# Reviewing a minibinder against an Actinomycetes transferase

The last leucine in a run of three is the landmark of this site on a transferase from Actinomycetes. It belongs to a short helical stretch of small and nonpolar residues, with arginines and acidic side chains nearby. The design work began from a 64-residue minibinder placed against this surface. All structures and binding effects described here came from computation, and none was measured.

Target sequence: MALAAGLPSAPHRILVLRALGLGDLLTGIPALRALRRRFPRARLTLAAPERFHEMIALTHAVDELLPTPGLGPIDQAGASPCLAVNMHGRGPESIAYLAELHPKYLLSHSNSQFPAVDGPPWRSELHEVDRWCALLGSVGIDCEEDDLGIERPGGYPDRSGVVVIHPGAAYAARRWPADRFAEVARRLSEDGHEVVITGSGTERTLACQVATEAGLPESAVCAGTMGLGGLTALINDCKLLICGDTGVGHLATATGTPSVLLFGPTPPANWGPREASRHTALWVGDRGDPHGATPDAGLLLITVRRVLEAARARLEEMP

Starting binder sequence: MKPRQRVISVDRSELDKDDRQALNRAALELLEAAGIDLNGDVEIVSVFLGESGQLFVIYLEPVN

In silico complex, binder last:
Amino acid sequence: MALAAGLPSAPHRILVLRALGLGDLLTGIPALRALRRRFPRARLTLAAPERFHEMIALTHAVDELLPTPGLGPIDQAGASPCLAVNMHGRGPESIAYLAELHPKYLLSHSNSQFPAVDGPPWRSELHEVDRWCALLGSVGIDCEEDDLGIERPGGYPDRSGVVVIHPGAAYAARRWPADRFAEVARRLSEDGHEVVITGSGTERTLACQVATEAGLPESAVCAGTMGLGGLTALINDCKLLICGDTGVGHLATATGTPSVLLFGPTPPANWGPREASRHTALWVGDRGDPHGATPDAGLLLITVRRVLEAARARLEEMP
Amino acid sequence: MKPRQRVISVDRSELDKDDRQALNRAALELLEAAGIDLNGDVEIVSVFLGESGQLFVIYLEPVN
């Protein structure tokens, strides 16, 4: 595919902005790798939160992490990038911050406040992977949309044989009730599976609640005991992940680990797994505010029985 | 054991058949009013507004 007119044919410095969450990083991997393949000699810098440094290294696409905790002025050292790629959003702020670096070319979705940015229109219906791949495709950079995979991070103990339940989510709208996660955990434990409960340090109280209500030992609570590398190794090694629509679900996609994922208010068409051979997406067909303060009504219609049926089906498929 | 299919309904002709969030909230209300325990051995199969204005909830529950 021929490159668009005006796009540098051999940029020596590329800056990508995606200063968001874990799921945003993981769904951006095919686009990052496409940039790496198309411009193998370029120095590719990713402006993203520093806590993702290990995951960014596992992409094998990024030369430098520029610590960027969120949207704001970009503190770059050295010369302006040749190519700046906005993988953060539709602007206007993300476009403005990148434009202040005076790149030779700014690749971003079109925005009427920036007439010099002539990228494709934003299409809200796209899956996140497809969105950023289509942005690159608009200028002749081919992506492989299935190129989401990461290797198991080294240096972590083997945890094969566990079922992981991750009850947390950033917003209440996406949190399936703790008592339902506990009932799923209890039933799977009664089936003979070793169940562990994961979460961030701030989610440790929730993880403990789920474990206690499920009758699991305190040792089953892994919340707040590992960083992203350890969590990724755990997800890679486990036989099943059960969680809501959260960044941890994208780890299962990236490692090829079987999963049962609970959707609502966001549909799986935007964020869900891209294939059904290992991943079951449960969703009752609603769409609502993913940042809402109370659990989504559609999410609440997903029952313990439905989740258990999906989980047991995945566990019976295991060799 | 095969689960038993159940159907419950309530007149909700004020609702928009295309507003999935409103239908789902109404379904939760109907299930609660009917005493259906979503933590138990039930599965919600479908929620829809019929042309008559009835909100239908179809669910599966275990046989004894």

The binder's first helix lay along target Ala297, Gly298, Leu300 and Leu301. A binder loop reached toward target Asp179, Arg180, Arg187 and Thr303, and the binder's strands ran past target Arg305 and Arg306. Each round made one or two swaps in the parent, meaning the best design up to that point, and was judged against it.

## 1. E43K

Binder Glu43, on the second strand, lay against target Arg306 and formed a salt bridge with it, while also sitting near the like charge of target Glu309. Reversing its charge with E43K was predicted to loosen the binder's hold.

The variant could not be placed reliably on the target, so it had no contacts to interpret. A lysine would give up the salt bridge and bring positive charge toward target Arg305 and Arg306, which may have outweighed any attraction to Glu309. The swap was dropped.

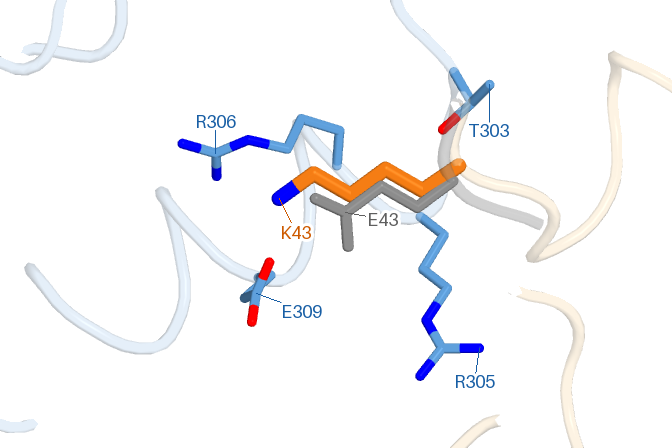
E43K, laid onto the parent's pose near target Thr303, Arg305, Arg306 and Glu309, with the old side chain gray, the new one orange and target residues blue. The close-ups each come from a single predicted structure, whose polar contacts are dashed; the discussion ignores those that don't recur across predictions.

## 2. E43Y and E61A

This round replaced the same Arg306 partner with tyrosine and trimmed binder Glu61, a third-strand residue that only grazed target Arg305, to alanine. Set against the parent, the double variant was predicted to bind about equally well.

Tyr43 rested against target Arg306 and Glu309, Ala61 made no lasting contact, and binder Gln21 lost its packing against target Arg287. The salt bridge therefore seemed dispensable, perhaps because the ring supplied packing and removed the repulsion from Glu309, although the two swaps could have offset each other. Neither was kept.

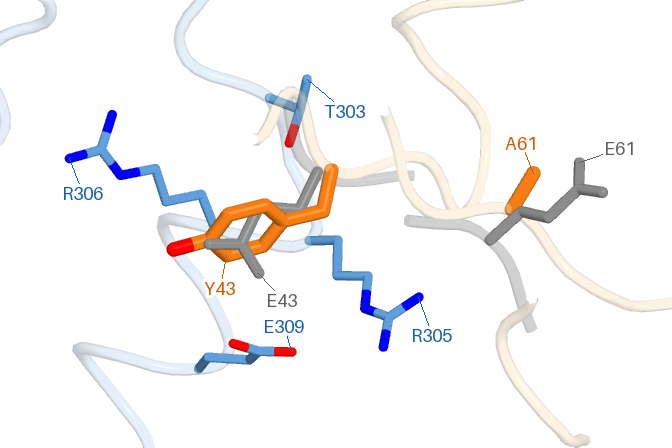
E43Y and E61A, shown with target Thr303, Arg305, Arg306 and Glu309.

## 3. L28M

Binder Leu28 projected from the first helix onto target Ala297, Leu300 and Leu301. According to the model, putting methionine there probably impaired recognition of the target.

No dependable bound arrangement emerged. Methionine is also hydrophobic, but it is unbranched and more flexible, so this nonpolar patch may depend on leucine's particular shape. Leu28 stayed.

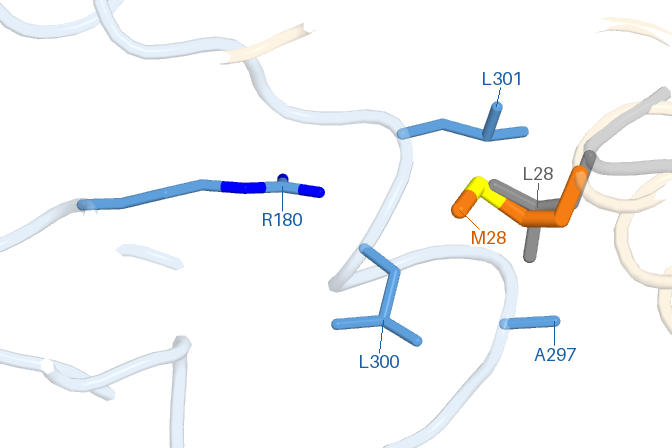
L28M, shown with target Arg180, Ala297, Leu300 and Leu301.

## 4. L28Q

The same binder leucine, seated on target Ala297, Leu300 and Leu301, next became glutamine. For this variant, binding was expected to be weaker than the parent's.

Its placement was again uncertain. A polar amide would shed water against these side chains without gaining hydrogen bonds from them. Both replacements also lacked leucine's branch near the helix, which suggests that shape mattered as well as hydrophobicity. The parent was unchanged.

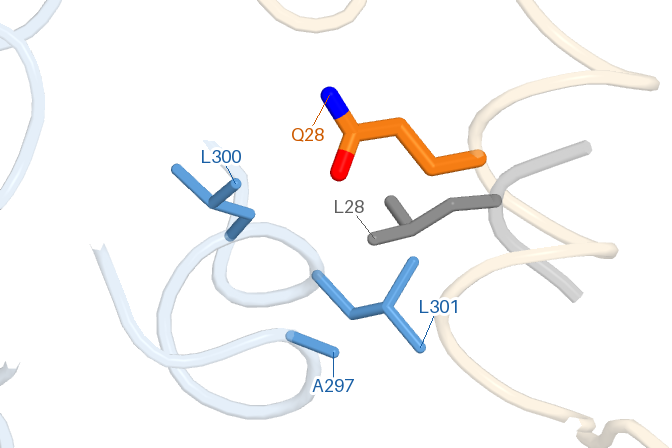
L28Q, shown with target Ala297, Leu300 and Leu301.

## 5. D41Y and L60W

Binder Asp41, in the loop, made a salt bridge with target Arg187 and a backbone hydrogen bond to Arg305, while binder Leu60 on the third strand just brushed Arg305. With tyrosine at 41 and tryptophan at 60, the computed call was that binding went down.

The model found no trustworthy position for the variant. Removing the charge that paired with Arg187 was one plausible cause, and crowding by the large rings was another. Neither swap was tried alone, so the loss could not be assigned, and both were discarded.

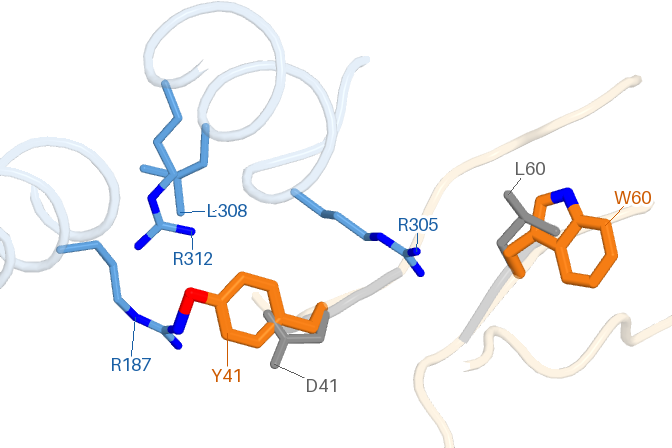
D41Y and L60W, shown with target Arg187, Arg305, Leu308 and Arg312.

## 6. N39E

Binder Asn39, also in the loop, hydrogen-bonded to target Asp179 and Arg180, neighbors of opposite charge. The model indicated that N39E weakened the interface.

The complex had no well-defined arrangement. Glutamate could in principle pair with Arg180, but it cannot donate a hydrogen bond as asparagine does, and repulsion from Asp179 may have dominated. The parent kept its asparagine.

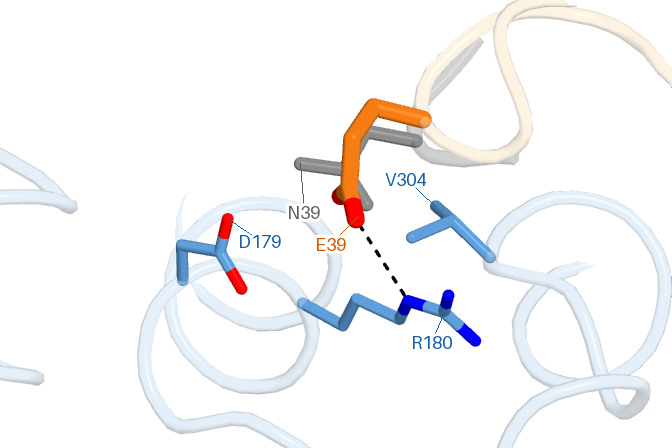
N39E, shown with target Asp179, Arg180 and Val304.

## 7. N24Y

On the first helix, binder Asn24 nestled against target Ala297, Gly298 and Leu301. Changing it to tyrosine left the predicted hold neither tighter nor looser.

Tyr24 kept those contacts, extended to target Val284 and Asp286, and hydrogen-bonded to the Val284 backbone. Elsewhere, binder Asn39 picked up target Val304, but binder Arg25 lost Ala297 and binder Glu43 lost its packing on Arg306. There was evidently room for a ring, though the gains may have been cancelled by small shifts across the interface. The swap was not adopted.

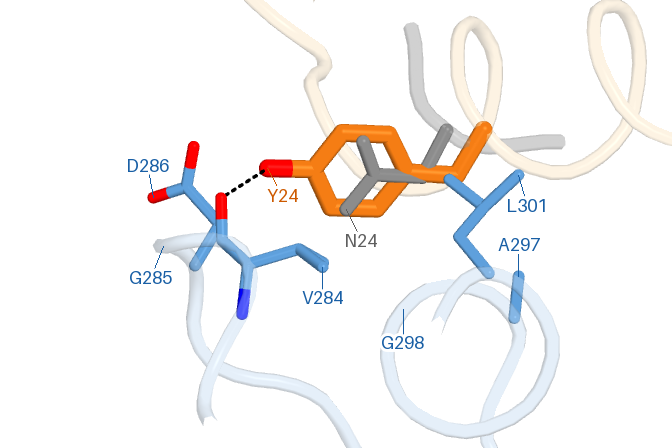
N24Y, shown with target Val284, Gly285, Asp286, Ala297, Gly298 and Leu301.

## 8. N39K

Binder Asn39, the hydrogen-bonding partner of target Asp179 and Arg180, was now changed to lysine. Compared with the parent, this variant was predicted to bind tighter.

Lys39 formed a salt bridge with Asp179 and lay along target Arg180 and Val304. Binder Gln21 also gained hydrogen bonds to target Asp286 and the Arg287 backbone, while packing was lost between binder Pro3 and target Arg305 and between binder Glu43 and target Arg306. Together with the glutamate result, this suggested that Asp179 set the charge preference at position 39, despite the adjacent arginine. The N39K variant became the parent.

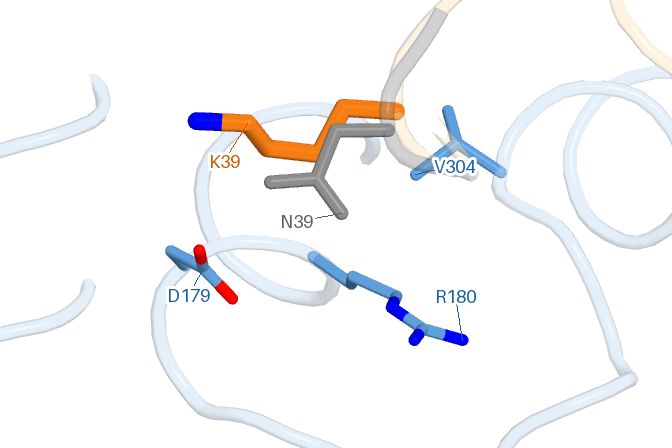
N39K, shown with target Asp179, Arg180 and Val304.

## 9. Q21Y

In the new parent, binder Gln21 on the first helix hydrogen-bonded to target Asp286, Asp296 and the Arg287 backbone, and fitted against Arg287 and Gly288. By the model's estimate, Q21Y probably impaired recognition.

The variant did not settle into a credible position. Glutamine's flexible amide can donate and accept hydrogen bonds in several directions, and a rigid ring with one hydroxyl probably could not reproduce that network along the target loop. Gln21 was retained.

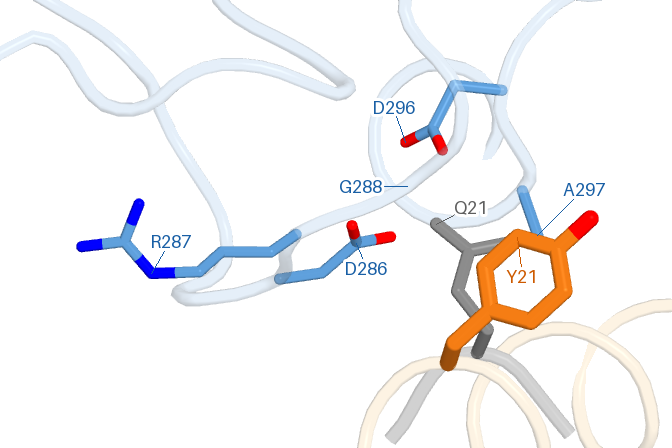
Q21Y, shown with target Asp286, Arg287, Gly288, Asp296 and Ala297.

## 10. R20Q

One position earlier on the helix, binder Arg20 leaned on target Asp286 without forming a salt bridge. For R20Q, expected binding was on par with the parent's.

Gln20 touched Asp286 in the same way. The positive charge apparently contributed little, even beside an acidic residue. With no advantage to the swap, Arg20 remained.

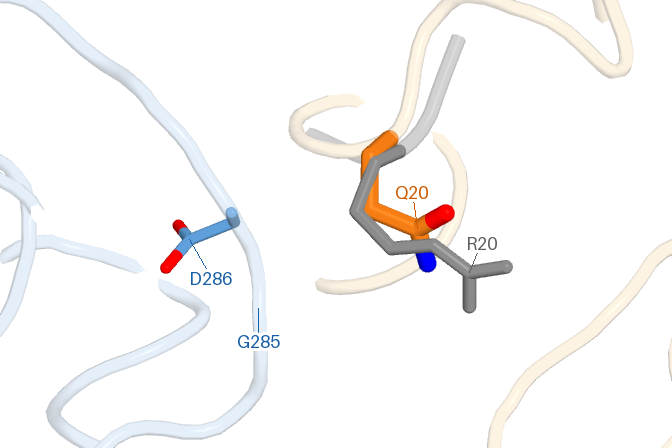
R20Q, shown with target Gly285 and Asp286.

## 11. P3M

Binder Pro3, on the first strand, had by now only marginal contact with target Arg305. The computed call for P3M was that binding went up by a large margin.

Met3 lay against Arg305. Its long, flexible side chain probably reached the nonpolar stem of the arginine better than proline's compact ring could. Removing proline also restores a backbone NH and may have helped the strand, since one recovered contact seemed a modest explanation for such a gain. P3M joined N39K in the parent.

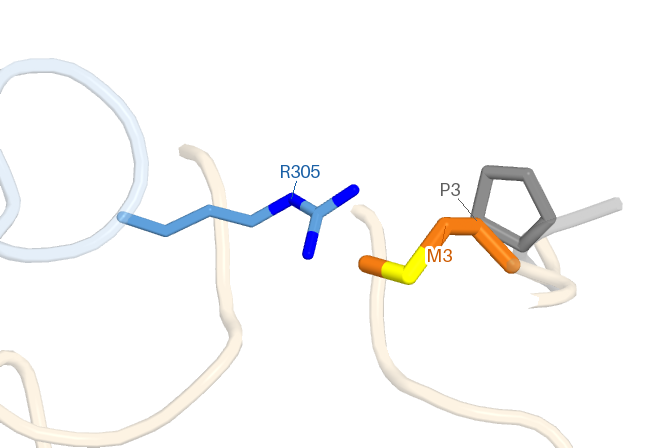
P3M, shown with target Arg305.

## 12. L38V

Binder Leu38, in the loop, sat against target Arg180 and Thr303, and its backbone hydrogen-bonded to that of target Val304. The model indicated that shortening it to valine greatly weakened the interface.

Val38 kept the same partners and the backbone bond, although binder Lys39 lost a backbone hydrogen bond to target Arg187. Valine is shorter and branches closer to the main chain, so it may have filled the space less well or strained the loop. The swap was rejected.

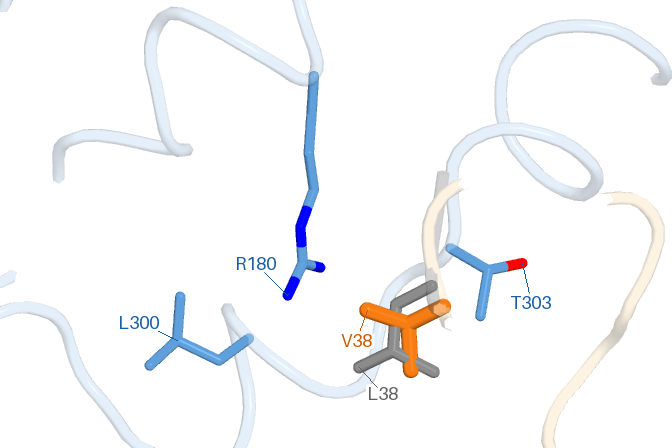
L38V, shown with target Arg180, Leu300 and Thr303.

## 13. A34E

Binder Ala34, late in the first helix, had no persistent contact with the target. Replacing it with glutamate made no appreciable difference to the predicted hold.

Glu34 also stayed clear of the target, consistent with a position where an added charge had little to interact with. The parent was left as it was.

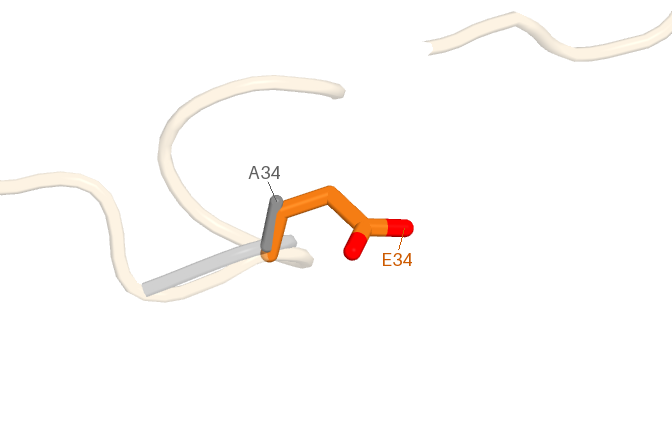
A34E, with no target residue close enough to be drawn.

## 14. A34E and F56V

A34E was tried again, this time with F56V on the third strand. Neither binder Ala34 nor binder Phe56 regularly touched the target. Relative to the parent, the pair was predicted to bind tighter.

Neither new side chain made lasting target contact, so the contacts did not explain the gain. Because A34E alone had been neutral, F56V was the likely source, by itself or in combination with Glu34. Valine suits strands and may have improved the binder's own structure. Both swaps entered the parent.

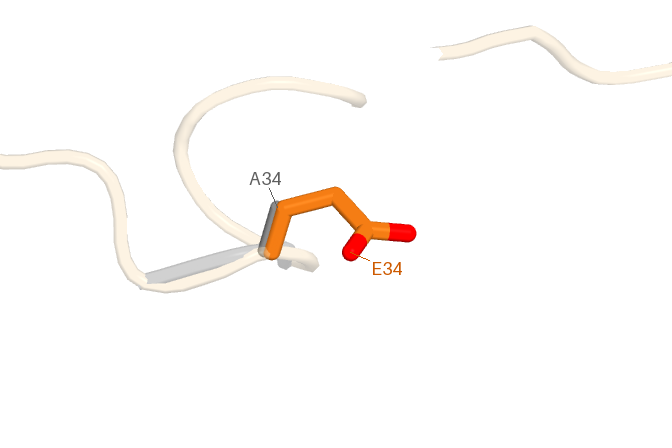
The A34E swap from this pair, with no target residue near enough to be drawn.

## 15. L38V

L38V was repeated in the updated parent, where binder Leu38 still met target Arg180 and Thr303 and bonded through its backbone to Val304. Per the model, the swap probably impaired recognition severely.

Valine again preserved those contacts, and this time nothing was lost elsewhere. The Lys39 bond lost in round 12 was therefore unlikely to be the whole explanation. Poorer filling or loop strain fitted both results, though the contacts demonstrated neither. Leu38 was kept.

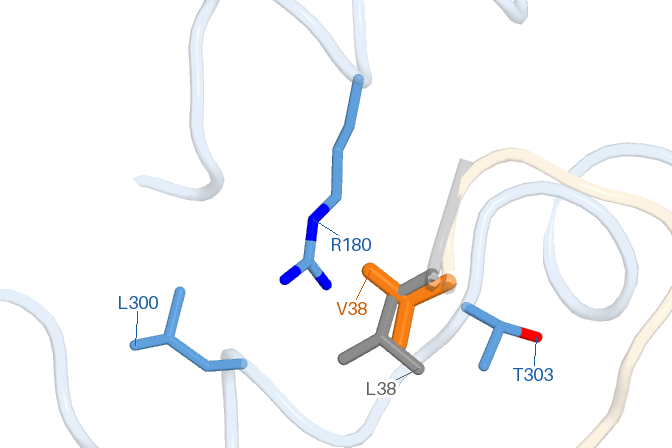
L38V in the updated parent, shown with target Arg180, Leu300 and Thr303.

## 16. E43K

Binder Glu43 no longer bridged to target Arg306 in this parent, and its only notable interaction was its proximity to the like-charged target Glu309. With E43K, binding was expected to be weaker than the parent's.

This time the variant had a defined position. Lys43 formed a salt bridge with Glu309 and lay against target Arg305 and Arg306, while binder Gln21 gained contact with target Gly288. Positive charge beside the arginines may have cost more than the new bridge returned, which would fit both lysine results and the tolerance of neutral tyrosine. Glu43 stayed.

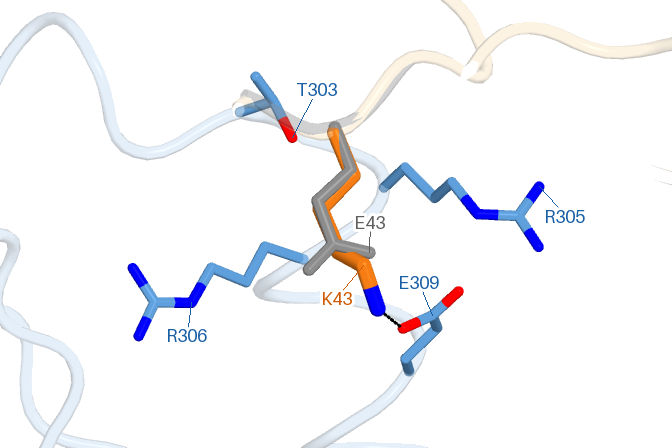
E43K in the updated parent, shown with target Thr303, Arg305, Arg306 and Glu309.

## The final design

The best design was the one from round 14, carrying P3M, A34E, N39K and F56V. It was predicted to bind far better than the starting design, and its interface was modelled with confidence.

Final binder sequence: MKMRQRVISVDRSELDKDDRQALNRAALELLEAEGIDLKGDVEIVSVFLGESGQLVVIYLEPVN

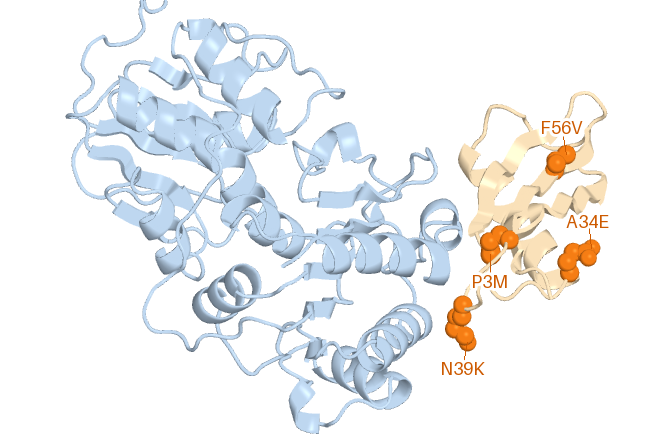
The whole final complex, with the target pale blue, the binder pale orange and the side chains that differ from the start as orange spheres.

## What this target wants from a binder

The predictions favored leucine at two binder positions: 28, on target Ala297, Leu300 and Leu301, and 38, against target Arg180 and Thr303. Even conservative replacements fared worse. They also favored lysine at 39 for target Asp179, methionine at 3 along target Arg305, and glutamine at 21 for hydrogen bonding around target Asp296. Binder Asp41 paired with target Arg187 and appeared worth keeping, although it was never changed alone. Binder Val42 and Ile44 also contacted target Thr303 but went untested.

Binder positions 20, 24 and 34 tolerated the swaps tried, and valine at 56, alongside Glu34, was favored without steady target contact. The predictions argued against methionine or glutamine at 28, valine at 38, glutamate at 39, tyrosine at 21, lysine at 43, and the combination of large rings at 41 and 60. On this surface of mixed charges, they favored choosing each charged side chain for all of its neighbors, since a new salt bridge did not always improve the design.